# A nanobody against a Pseudoxanthomonas DUF4019 domain-containing protein

Target sequence: MAAMRFIKAIERGQHGVLWDAASDAIRTSTPRDLFISSLAHRHHVLGRGLGRRWTAVRVDQPVRADRLPGTYALLEFSVSFGEGARHREMVTLRREEQGIWRLAGYGIRAA

Starting nanobody sequence: QVQLQESGGGLVQAGGSLRLSCAASGNTSGIYIMGWYRQAPGKEREFVAAITYYGLTGYADSVKGRFTISRDNAKNTVYLQMNSLKPEDTAVYYCASDINFYWGQGTQVTVSS

Predicted complex (target, then binder):
């Protein structure tokens, strides 16, 4: 699953490689240094996820002025970090011209 | 289900100041990153500033030293203090949460010469 590949790269600290391979939805909206430092900070604070479970998927084609057009998938996971409460982790992917799904967004929330 | 609402836009003379606010509502606990983007007519959307939950900030070169981003985690609100405004700052300013995840409706900033 592409979303798990991106999450694993985040946890391995491969944040620059992730930005380089991300959808234009990210690469045109989020500076590389900010992307890298934000994910590095998340990793430092939260660490590696444990017991990650895929909980939802939704695919749509939003027509919104605030988003690059295309087909998007939202994948949600339940995950814990250390001995703490479970968090909702979210990955958005965008289908690119070659039919390849690329990282288009990432979010995390407290349980 | 996060909704972002920008406010504080308006018309201002060159050299003036404005303060934008973006209030997040809904399931907003622990939003990691919030930021500001802008789009002028006929141009692509561009990054302005962002701030993490823990206070790490980043700015576009074109606004560095003139704009200051801050946030109040208790209110899930992010602010953009815009000083020394130029006509080139004229745009619709959008608030965003996380990395390209939720977007607001936008607020118009117009800087007249």
């Amino acid at each position: 699953m592409a979303a798990m590949r991106f999450i694993k790269a985040i946890e391995r600290g491969q944040h620059g490689v992730l930005w380089d391979a991300a959808s234009d939805a990210i690469r045109t909206s989020t500076p590389r240094d900010l992307f890298i430092s934000s994910l590095a900070h998340r990793h430092h604070v939260l660490g590696r996820g444990l017991g990650r479970r895929w909980t939802a998927v939704r695919v749509d084609q939003p027509v919104r002025a605030d988003r690059l057009p295309g087909t998007y998938a939202l994948l949600e996971f339940s995950v814990s970090f250390g001995e703490g409460a479970r968090h909702r982790e979210m990955v958005t992917l965008r289908r690119e011209e070659q039919g390849i799904w690329r990282l288009a967004g990432y979010g995390i929330r407290a349980a | 289900q996060v909704q972002l609402q920008e406010s504080g836009g308006g018309l201002v003379q060159a050299g003036g100041s404005l303060r934008l606010s973006c209030a997040a509502s809904g399931n907003t606990s622990g939003i990691y990153i919030m930021g500001w983007y802008r789009q002028a007519p006929g141009k692509e959307r561009e990054f302005v500033a962002a701030i993490t939950y823990y206070g790490l900030t980043g700015y576009a070169d074109s606004v560095k030293g003139r704009f200051t981003i801050s946030r109040d985690n208790a209110k899930n609100t992010v602010y953009l203090q815009m000083n020394s405004l130029k006509p080139e700052d004229t745009a619709v300013y959008y608030c965003a949460s996380d990395i390209n995840f939720y977007w607001g409706q936008g607020t118009q900033v117009t800087v007249s010469s």

## The site

The site on this DUF4019 domain-containing protein spans helices and neighboring strands. Initially, the binder's CDR1 and CDR2 face the helix carrying target Leu34, Ser38 and His41, while CDR3 reaches between helices and strands. Numbering is sequential along each chain, rather than by an antibody scheme, and every swap is in the binder. All structures and binding changes here are computed, not measured.

## CDR3 and its surroundings

The first candidate combines S29G in CDR1 with I99T and F101Q in CDR3. For this variant, predicted affinity declines. Binder Ile99 ordinarily packs against target Ile26, Phe35 and Leu39, and binder Phe101 against target Leu74 and Met90. Polar replacements plausibly suit these greasy surfaces poorly, but the variant has no reliable pose to inspect.

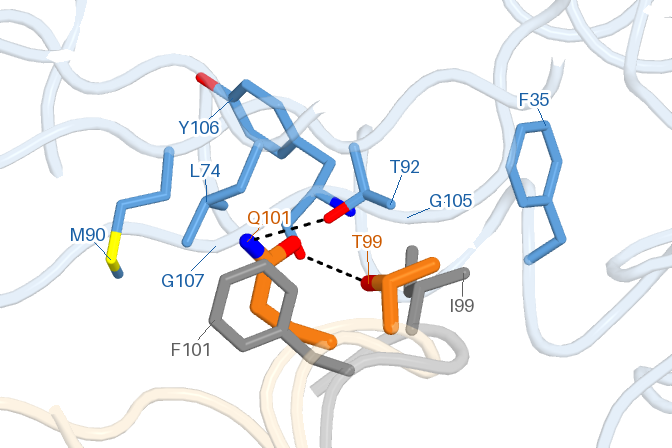
I99T and F101Q near target Phe35, Leu74 and Met90, with old side chains gray, new ones orange and target residues blue. Dashes in these pictures mark polar contacts in a single prediction; the text follows the consensus of the predictions, so the two can differ.

Next come Y32L, Y54F and N100T. What they do, basically, is reduce predicted binding. Both tyrosines lie against target His41, and binder Asn100 hydrogen-bonds to the backbone of target Ala25 and Ala104. Threonine may be too short to bridge these, though the new pose is uncertain.

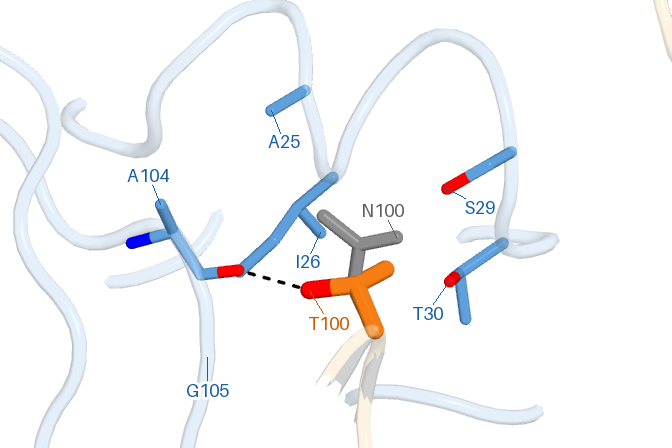
N100T near target Ala25, Ser29 and Ala104.

## CDR1 and the helix face

With the running best as the baseline, G30I, Y32M and Y54D raise predicted affinity. Binder Gly30 only grazed the target, whereas Ile30 packs against target Leu46. Binder Met32 keeps target Ser38 and Arg42 and trades His41 for Tyr106; binder Asp54 makes no lasting contact. Added hydrophobic packing may explain the gain, though no swap is isolated. All three carry forward.

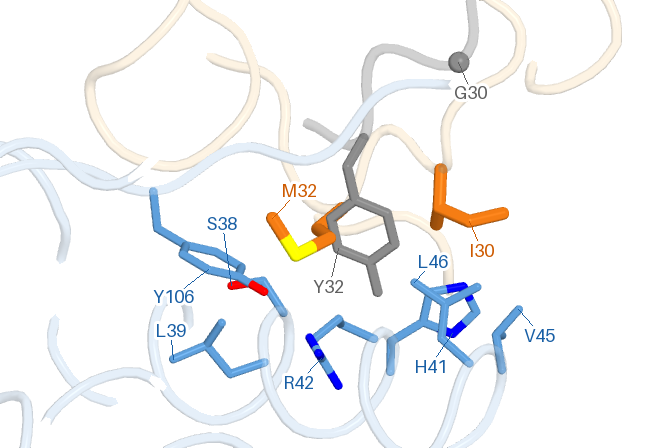
Y32M and G30I near target Ser38, Arg42, Leu46 and Tyr106.

For the M32F, Y53R and N100G variant, predicted affinity declines sharply, and no dependable pose emerges. A rigid ring replaces the binder's flexible Met32, arginine replaces the tyrosine against target His41, and glycine removes Asn100's hydrogen-bonding amide. Any could contribute.

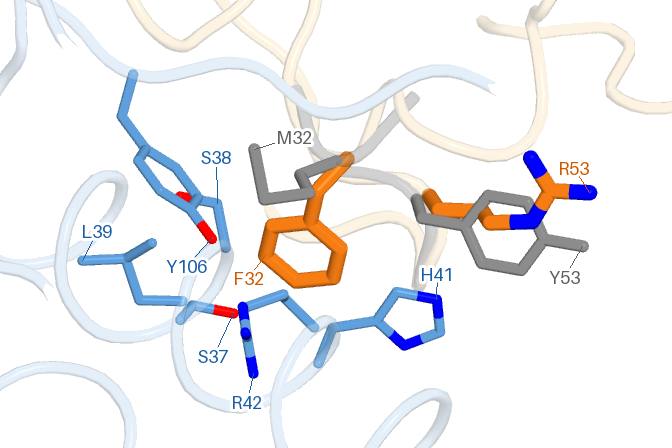
M32F and Y53R, laid onto the earlier pose, near target Ser38, His41 and Arg42.

## CDR3 between helix and strand

What T28V, D98E and I99V do together is reduce predicted binding. Binder Thr28 has no steady contact to lose, but glutamate lengthens a side chain resting on target Gly107, and valine shortens the one against target Phe35. Poorer fit is plausible, although the pose is unresolved.

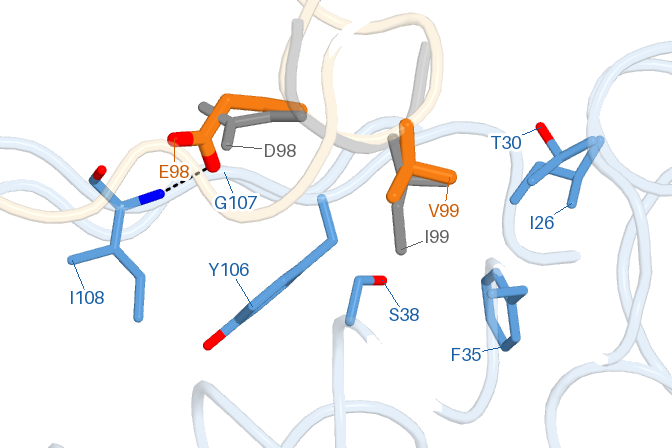
I99V and D98E near target Ile26, Phe35 and Gly107.

Against the running best, I99S alone lowers predicted affinity greatly and leaves no convincing pose. Small, polar serine presumably cannot fill the hydrophobic space among target Ile26, Phe35 and Leu39. Losing that packing may also loosen the backbone hydrogen bond to target Tyr106.

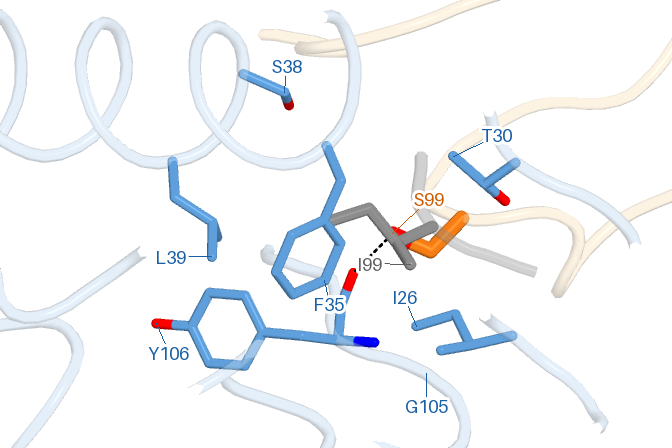
I99S near target Ile26, Phe35 and Leu39.

## CDR2 along the helix

For the Y53K variant, predicted affinity declines steeply, with no trustworthy pose. Binder Tyr53 packs against target His41, and in this setting a flexible, charged lysine seems a poor substitute for the ring.

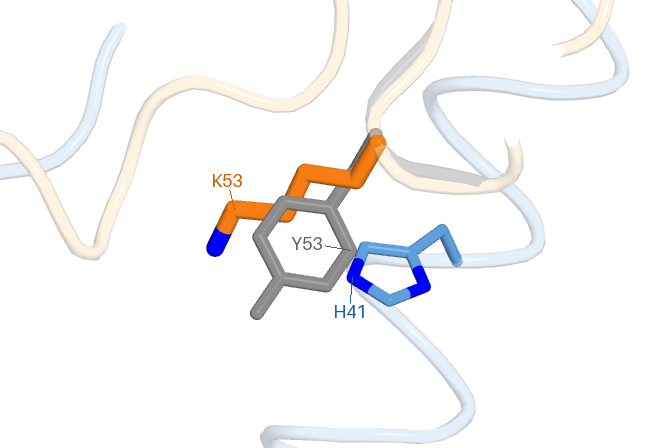
Y53K, laid onto the earlier pose, beside target His41.

What A50D does, basically, is cut predicted binding severely. Binder Ala50 just brushes target Leu34. The variant cannot be placed reliably, but burying a carboxylate beside leucine would probably be costly.

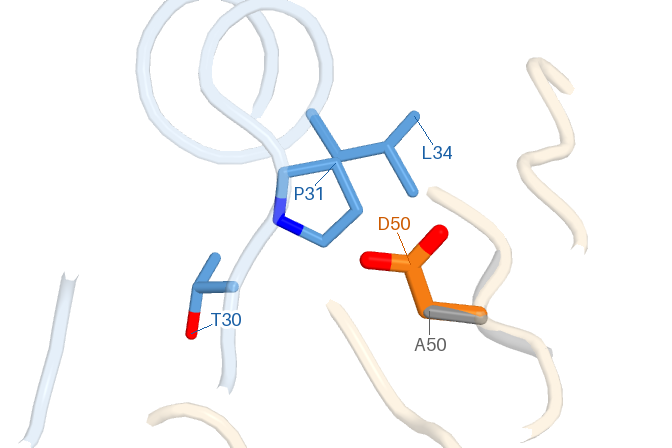
A50D, laid onto the earlier pose, near target Pro31 and Leu34.

Relative to the running best, Y53S lowers predicted affinity greatly, again without a settled pose. Serine keeps a hydroxyl but drops the ring, suggesting that this design depends on the aromatic contact with target His41.

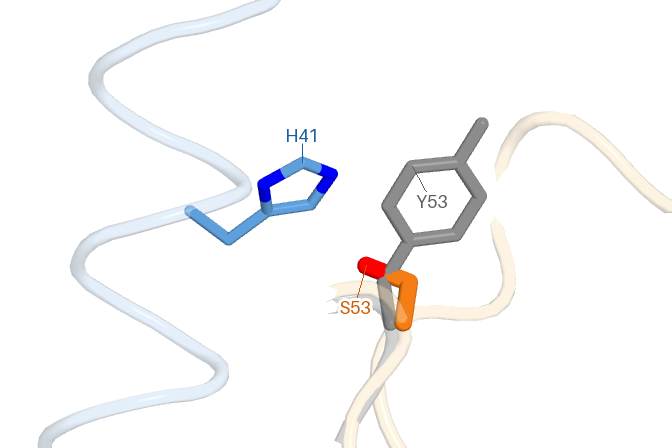
Y53S, laid onto the earlier pose, beside target His41.

For the M32H, L56M and N100Y variant, predicted affinity falls a long way. The swaps alter packing against target Tyr106 and Leu34 and put a bulky ring where binder Asn100 bonds to target Ala25, Ser29 and Ala104. The pose is uncertain, and their effects cannot be separated.

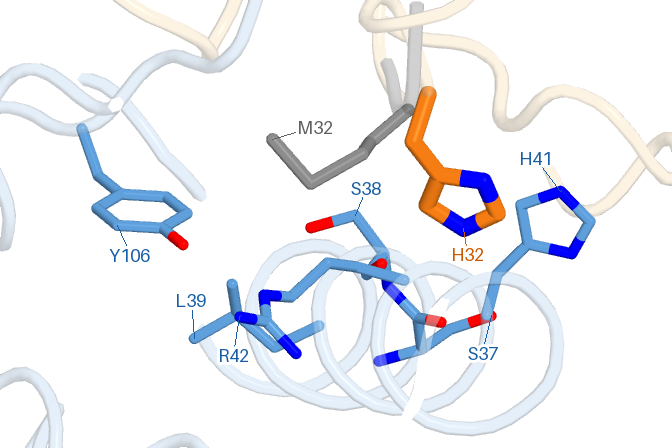
M32H, laid onto the earlier pose, near target Ser38, Arg42 and Tyr106.

## The target's C-terminal strand

What N27K does is boost predicted binding greatly. Binder Asn27 had no steady partner. Lys27 packs against target Ala110 and Ala111 and hydrogen-bonds to both backbones, while binder Asp98 gains a bond to the backbone of target Ile108. This fastening of the target's end apparently outweighs the like charge of nearby target Arg109 and some loosened CDR3 contacts. The swap is kept.

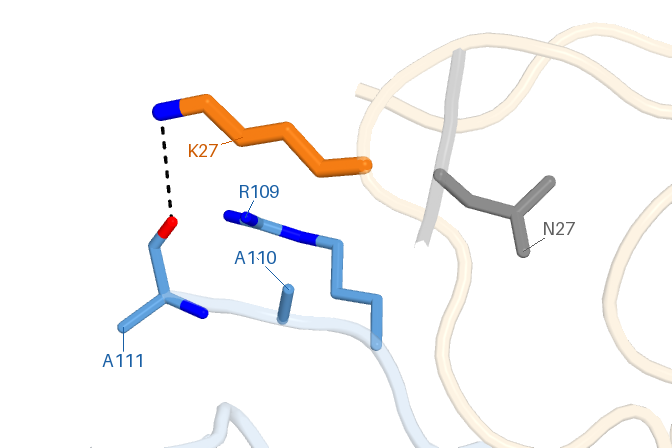
N27K beside target Arg109, Ala110 and Ala111.

With the new running best as the baseline, I33L, Y53K and F101I raise predicted affinity, and all carry forward. Binder Leu33 keeps target Leu34 but releases Ser38. Binder Ile101 retains target Met90 and Tyr106, exchanging Leu74 and Gly107 for Gly105. Binder Lys27 now packs on target Arg109 without the close charge pairing, and binder Thr28 takes over the backbone bond to target Ala110.

Binder Lys53 scarcely reaches target His41. Since Y53K alone was strongly unfavorable earlier, its effect seems to depend on the surrounding sequence; the contacts do not explain how.

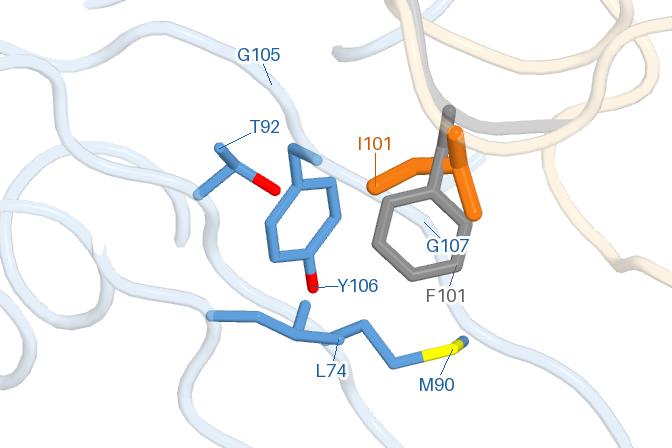
F101I near target Leu74, Met90, Gly105 and Tyr106.

## Packing around target Leu34 and Ile108

For the I31Y, L33V and L56G variant, predicted affinity declines sharply. Binder Ile31 packed against target Arg42, Tyr106 and Ile108, but tyrosine finds no stable contact. Binder Val33 shifts to target Ser38, Gly56 lets go of target Leu34, and Thr28 loses its backbone bond. New contacts from binder Phe47 and Ala50 to target Leu34 seem insufficient compensation.

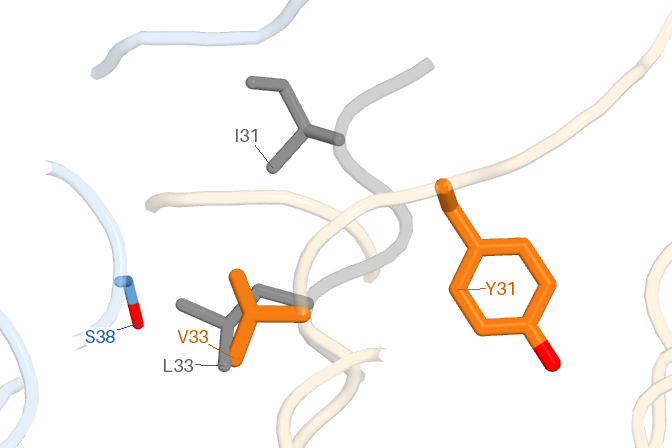
I31Y and L33V near target Ser38, with the old binder laid onto the new pose.

What I30L, I51E and N100D do, basically, is reduce predicted binding drastically, leaving no credible pose. Leucine changes the branching that fits against target Leu46, His87 and Ile108, and glutamate adds charge near target Leu34. Unlike asparagine, ionized aspartate cannot donate side-chain hydrogen bonds to backbone carbonyls. Each is a possible cause.

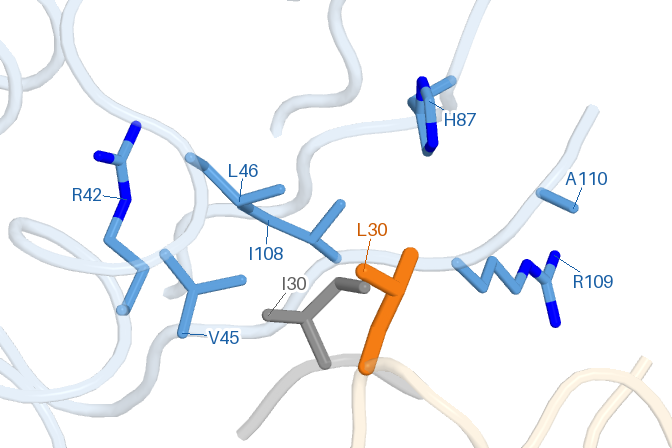
I30L near target Leu46, His87 and Ile108.

Compared with the running best, I30G, L33I and T52D lower predicted affinity greatly. Binder Gly30 gives up packing on target Leu46 and His87 and the backbone bond to target Ile108; binder Thr28's bond also disappears. Binder Ile33 and Asp52 still touch target Leu34, and Asp52 adds a hydrogen bond to target Ser37. A loosened CDR1 is the likely explanation.

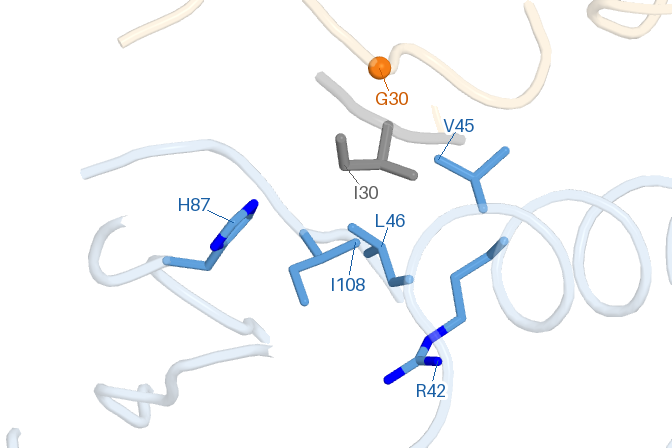
I30G near target Leu46, His87 and Ile108.

For the L33F, D54N and I99L variant, predicted affinity declines steeply. Binder Phe33 adds contacts with target Thr30 and Ser38, and Asn54 packs on target His41. However, binder Leu99 loses target Ile26 and the backbone bond to Tyr106, and CDR1 loses contacts with the target's end. Extra helix contact apparently cannot replace these.

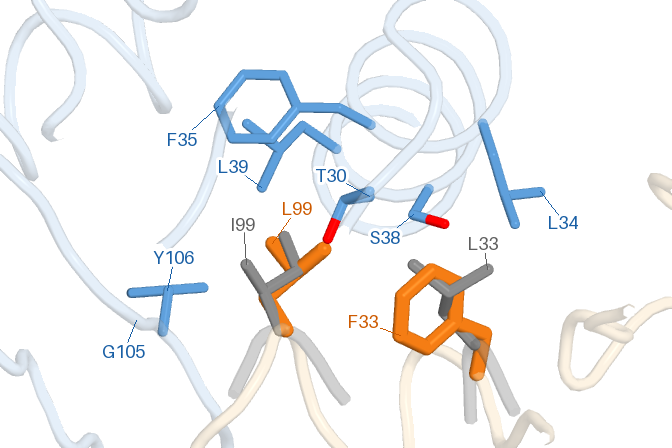
I99L and L33F near target Leu34, Phe35 and Tyr106.

## What the target wants

The best design overall carries N27K, G30I, Y32M, I33L, Y53K, Y54D and F101I. It has a confidently modelled interface and far better predicted binding than the start.

Final sequence: QVQLQESGGGLVQAGGSLRLSCAASGKTSIIMLMGWYRQAPGKEREFVAAITKDGLTGYADSVKGRFTISRDNAKNTVYLQMNSLKPEDTAVYYCASDINIYWGQGTQVTVSS

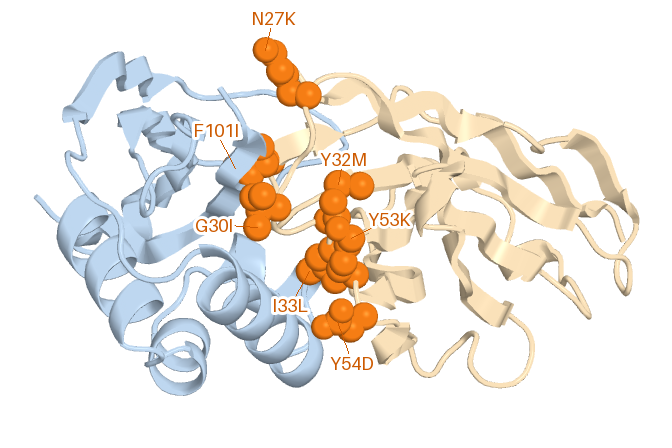
The whole final complex, target pale blue and binder pale orange, with side chains changed from the start as orange spheres.

The predictions favor a binder that holds the target's C-terminal strand through backbone hydrogen bonds and close hydrophobic packing. The clearest single-swap evidence supports lysine at binder position 27, reaching target Ala111, and isoleucine at 99, against target Ile26, Phe35 and Leu39.

Combined swaps suggest keeping isoleucine at binder positions 30 and 31, beside target Ile108, and asparagine at 100 for its bonds to the target backbone. They also favor nonpolar side chains at binder 33 and 56, against target Leu34, and at 101, against target Met90.

The predictions argue against a small polar residue at binder position 99, an aspartate at 50, and helix contacts gained at the strand's expense. Removing binder Tyr53 calls for caution, since that is tolerated only alongside other changes.